# Redesigning a nanobody against the Epsin-1 ENTH domain

The target is the ENTH domain of human Epsin-1: NIVHNYSEAEIKVREATSNDPWGPSSSLMSEIADLTYNVVAFSEIMSMIWKRLNDHGKNWRHVYKAMTLMEYLIKTGSERVSQQCKENMYAVQTLKDFQYVDRDGKDQGVNVREKAKQLVALLRDEDRLREER

The starting nanobody, numbered sequentially along its chain: QVQLQESGGGLVQPGGSLRLSCAASGFTFSDYYMYWVRQAPEKGLEWVSTISAKSGDTYYKDSVKGRFTVSRDNAKNTLYLQMNSLKPEDAAQYYCAREKDGFMAGGQLDYRGQGTQVTVSS

Nothing here is measured in a lab: every structure and outcome is a computer prediction.

## Round 1: Y33->I/E99->W/G107->Y

Binder Y33 hydrogen-bonds to target D102, E99 has no steady partner, and G107 grazes target P21 and W22. Looking at Y33->I/E99->W/G107->Y, the predicted binding verdict is unfavorable. The variant cannot be placed reliably on the target, so contacts cannot explain why.

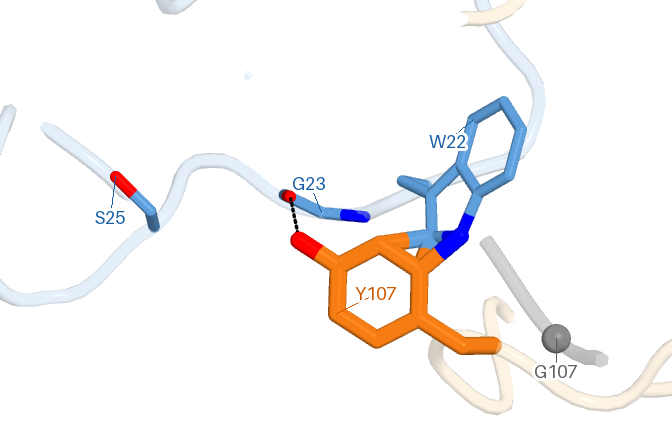
G107->Y near target W22, G23 and S25, with the old side chain gray, the new one orange and target residues blue. The close-ups each come from a single predicted structure, whose polar contacts are dashed; the description keeps to bonds found in a majority of the models.

## Round 2: S55->T/A105->P

Binder S55 brushes target R103 and D104, and A105 just reaches target Y64. The S55->T/A105->P variant is predicted to bind less tightly than the running best, still the starting design. Its placement is uncertain, though proline may restrict the CDR3 backbone.

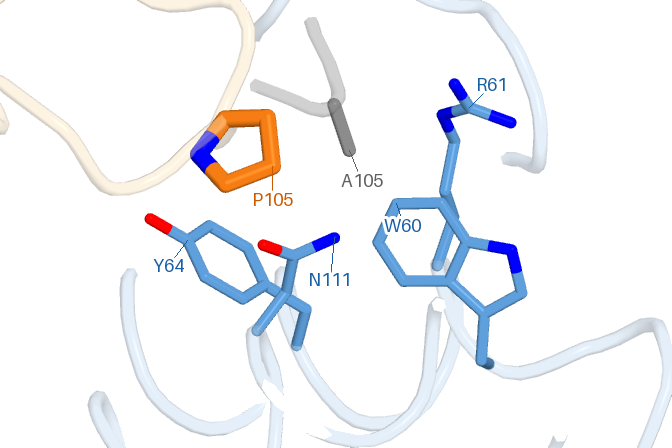
A105->P near target W60, R61, Y64 and N111.

## Round 3: Y33->L/S55->D/A105->W

The same two lightly engaged binder positions change along with Y33, the partner of target D102. For Y33->L/S55->D/A105->W, computed affinity declines. No dependable pose emerges, but an aspartate near target D104 could be repelled.

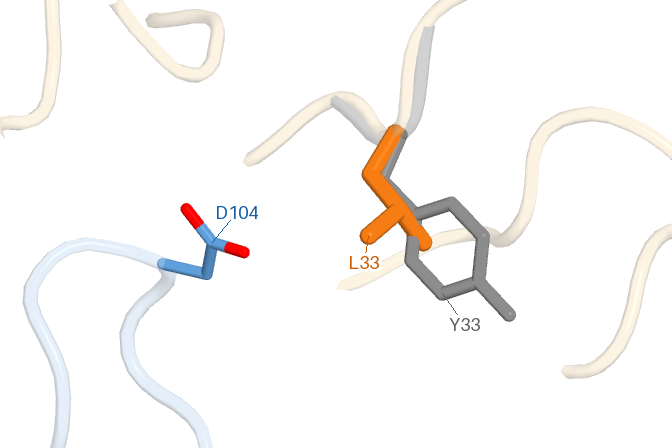
Y33->L near target D104.

## Round 4: E99->S/G102->D

Neither of these CDR3 residues touches the target consistently. Looking at E99->S/G102->D, the predicted verdict is neutral, and the starting design stays.

The new aspartate forms a salt bridge with target R61 and a hydrogen bond with target Q108, but sits near the like charge of target D102. The pose shifts, and binder D57 loses its salt bridge to target R103. Gains and losses plausibly cancel.

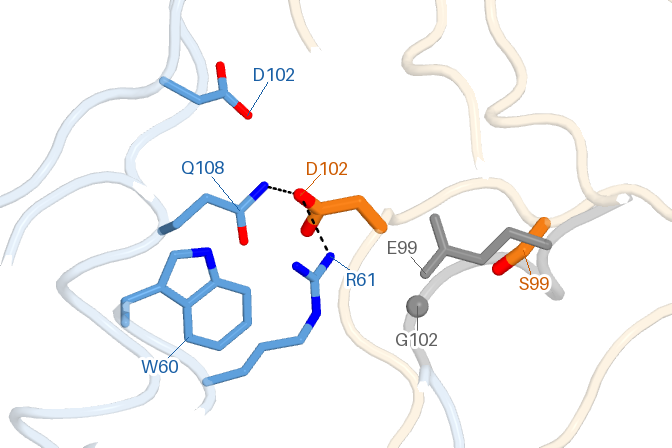
E99->S/G102->D near target W60, R61, D102 and Q108.

## Round 5: A53->R/T58->R

In CDR2, A53 skims target D104, and T58 has a backbone hydrogen bond with target K58. The A53->R/T58->R variant is expected to bind less tightly than the running best. Arginine might seem a natural partner for the target's aspartate, but without a trustworthy pose the cause remains open.

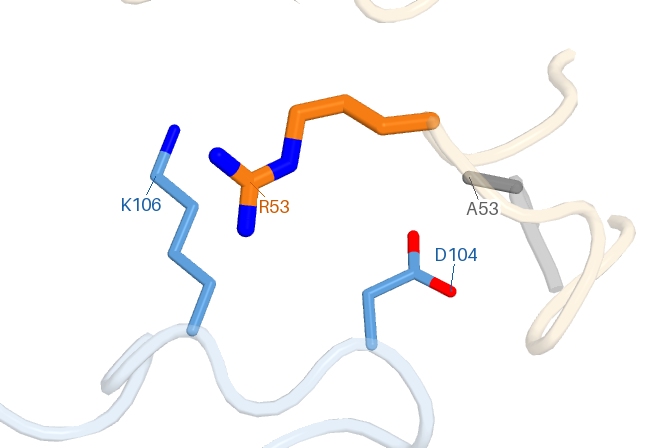
A53->R near target D104 and K106.

## Round 6: S55->T/A105->I

Binder S55 again starts at the edge of target R103 and D104, and A105 at the edge of target Y64. For S55->T/A105->I, modelled affinity holds steady, and neither substitution is kept.

Binder T55 hydrogen-bonds to target D104 and I105 rests against target Y64, but the shifted pose separates binder W47 from target W22. Round 2 differs only at position 105, so isoleucine appears better tolerated there than proline.

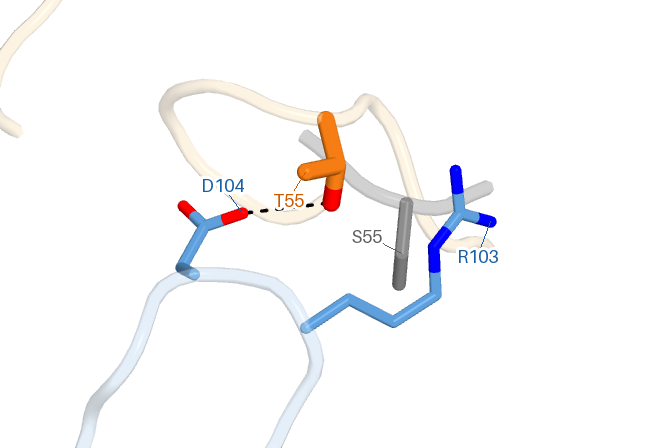
S55->T near target R103 and D104.

## Round 7: Y33->N/G107->I

Binder Y33 bonds to target D102, while G107 lies lightly against target P21 and W22. Looking at Y33->N/G107->I, the computed verdict is unfavorable. The modelled complex is too uncertain to blame either substitution.

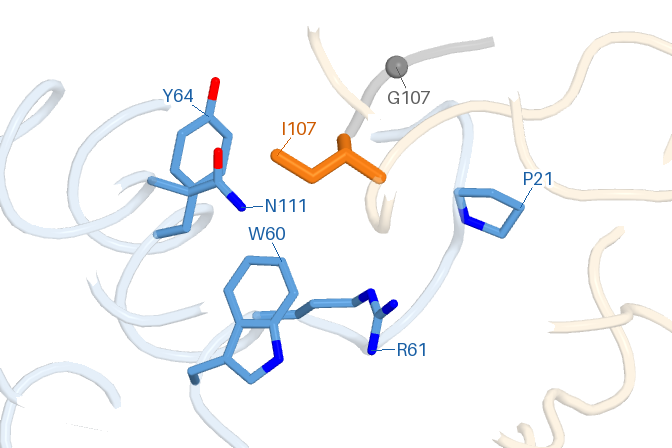
G107->I near target P21, W60, R61 and Y64.

## Round 8: Y33->R/G107->K

The same binder positions, facing target D102 and the target's P21 and W22, now take positive charges. The Y33->R/G107->K variant is predicted to bind less tightly than the running best. Arginine could in principle pair with target D102, but no reliable structure supports that or explains the decline.

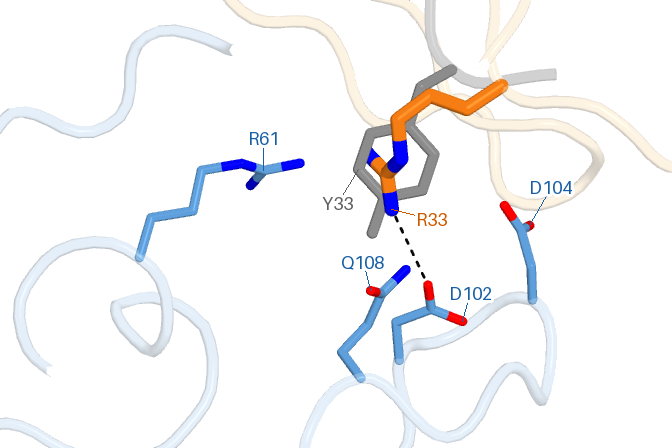
Y33->R near target R61, D102, D104 and Q108.

## Round 9: Y33->D/A105->I

These substitutions replace the tyrosine bonded to target D102 and the alanine beside target Y64. For Y33->D/A105->I, predicted affinity declines, leaving the starting design in place. The pose is unresolved. Since round 6 tolerates I105, suspicion falls on the new aspartate, which target D102 and D104 may repel.

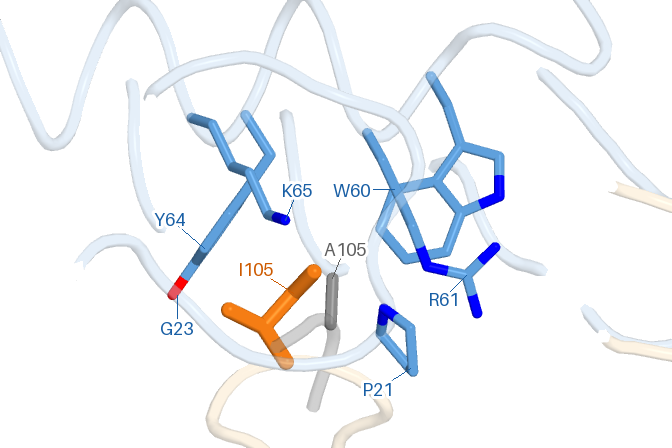
A105->I near target W60, R61, Y64 and K65.

## Round 10: Y33->T/G106->F

Binder Y33 bonds to target D102, and G106 in CDR3 only grazes target P21, W22 and G23. Looking at Y33->T/G106->F, the predicted verdict is favorable, and this becomes the running best.

Binder T33 has no steady contact, so the tyrosine's hydrogen bond appears dispensable. In a shifted pose, F106 nestles against target W60, Y64 and N111, and binder M104 meets target E114. Aromatic packing may help, but so may the room left by a smaller residue 33.

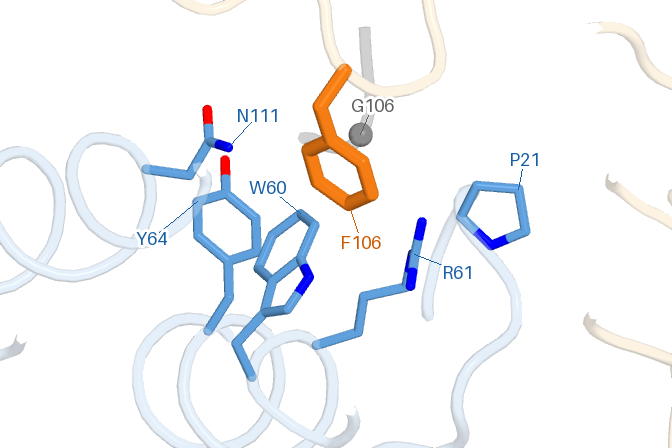
G106->F near target W60, Y64 and N111.

## Round 11: A53->S/F106->G

Binder A53 now has a backbone hydrogen bond with target D104, while F106 covers target W60, Y64 and N111. The A53->S/F106->G variant is expected to bind about as tightly as the running best, which stays.

Serine adds a hydrogen bond to target D104. Glycine gives up the ring's packing, but the pose adjusts and binder Y35 gains contacts with target P21 and W22. These may compensate, suggesting that the phenylalanine is not essential.

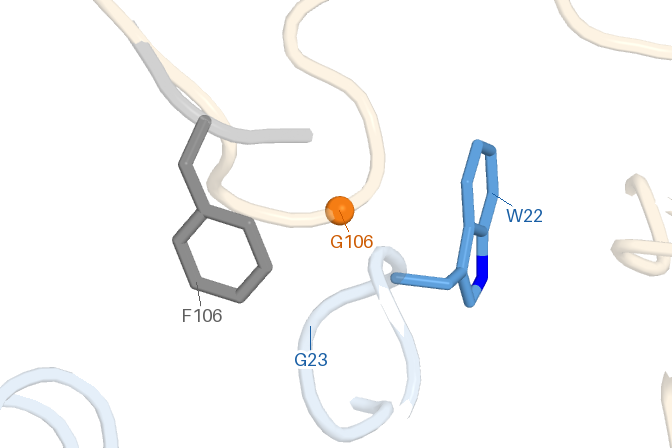
F106->G near target W22 and G23.

## Round 12: A53->M/G56->S/F106->G

Binder A53, bonded to target D104, and F106, against target W60, Y64 and N111, change alongside G56, a CDR2 residue with no steady partner. For A53->M/G56->S/F106->G, computed affinity improves, and all three carry forward.

Binder M53 keeps the backbone bond, while S56 lies against target R103 and hydrogen-bonds with both it and target D104. The pose shifts, and G106 bonds backbone to backbone with target G23. Round 11 also has this glycine, so the advantage probably comes from CDR2, perhaps from a small hydroxyl group fitting the target's charged loop.

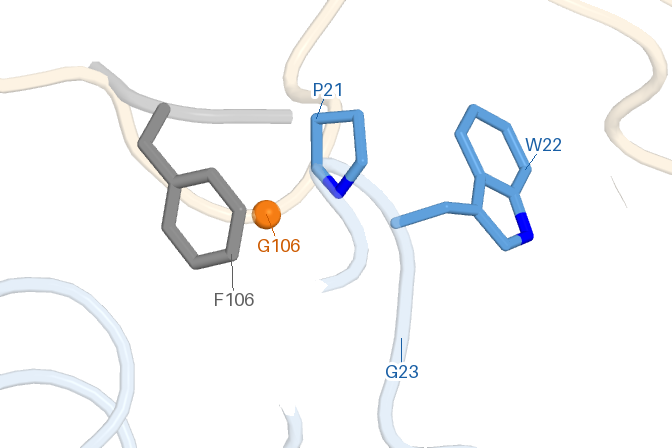
F106->G near target P21, W22 and G23.

## Round 13: S55->G/A105->P

Binder S55 now just brushes target D104, and A105 sits against target W60 and Y64. Looking at S55->G/A105->P, the predicted verdict is strongly unfavorable. No credible pose remains. As in round 2, proline may distort CDR3, although glycine could also loosen CDR2.

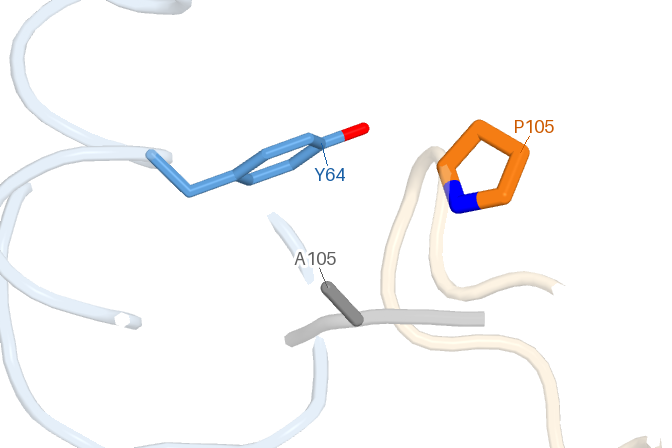
A105->P near target Y64.

## Round 14: G106->S/G107->M

These CDR3 glycines make backbone hydrogen bonds to target G23 and P21, respectively. The G106->S/G107->M variant is predicted to bind more tightly than the running best, and replaces it.

Binder S106 contacts target W60 and N111, and M107 stretches across target P21, W22, Y64 and K65, while binder A105 loses its packing. Flexible, nonpolar methionine plausibly suits this ring-rich surface, though the two substitutions are not tested separately. Tyrosine, isoleucine and lysine at 107 come with other changes in an earlier design, so they offer no clean comparison.

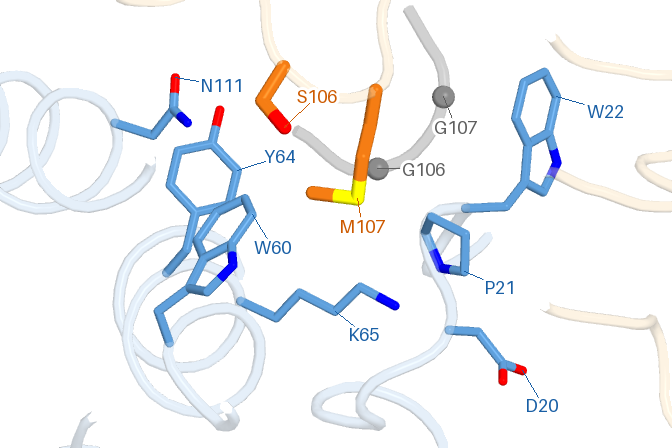
G106->S/G107->M near target P21, W22, W60, Y64, K65 and N111.

## Round 15: K54->R/S56->R/L109->F

Binder K54 and S56 hydrogen-bond to target D104, S56 also holds target R103, and L109 in CDR3 leans on target W22. For K54->R/S56->R/L109->F, predicted affinity declines sharply, and the variant is dropped. It has no reliable placement, but larger side chains may crowd sites that are already filled.

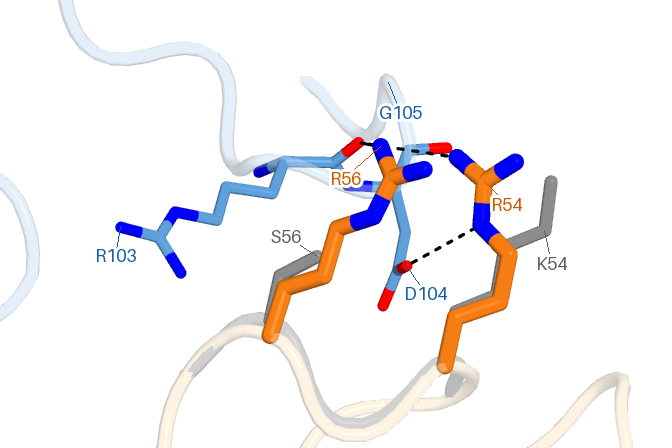
K54->R/S56->R near target R103, D104 and G105.

## The final design: Y33->T/A53->M/G56->S/G106->S/G107->M

The overall best comes from round 14, with a confidently modelled interface and far better predicted binding than the start: QVQLQESGGGLVQPGGSLRLSCAASGFTFSDYTMYWVRQAPEKGLEWVSTISMKSSDTYYKDSVKGRFTVSRDNAKNTLYLQMNSLKPEDAAQYYCAREKDGFMASMQLDYRGQGTQVTVSS

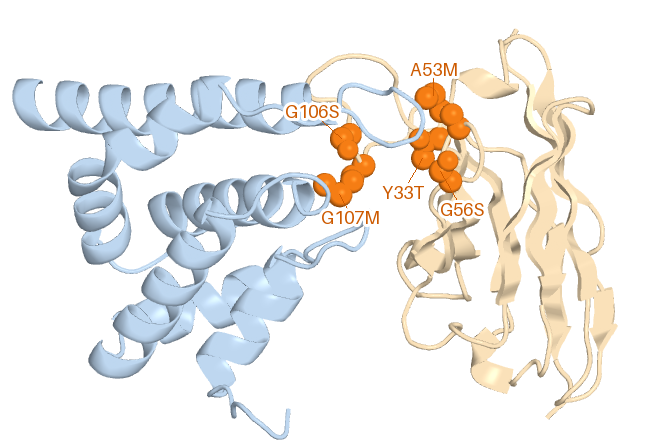
The final complex, with the target pale blue, the binder pale orange and side chains that differ from the start as orange spheres.

## What this target wants

The predictions favor surrounding target P21 and W22 with aromatic and nonpolar side chains, here binder Y35, V37, W47, Y59, M107 and L109. At target R103 and D104 they favor polar partners from CDR2: small serines at 52 and 56, backbone hydrogen bonds at 53 and 54, and a salt bridge from D57 to the arginine.

In CDR3, the favored design lays hydrophobic F103 and M104 along the target helix bearing V110, E114 and Q118, and pairs binder E99 with target K106. A small S106 and a flexible M107 cover target W60 and Y64.

The predictions argue against proline at binder position 105 and, more tentatively, against arginines in CDR2 or aspartate at 33 or 55. Each warning comes from substitutions made in combination.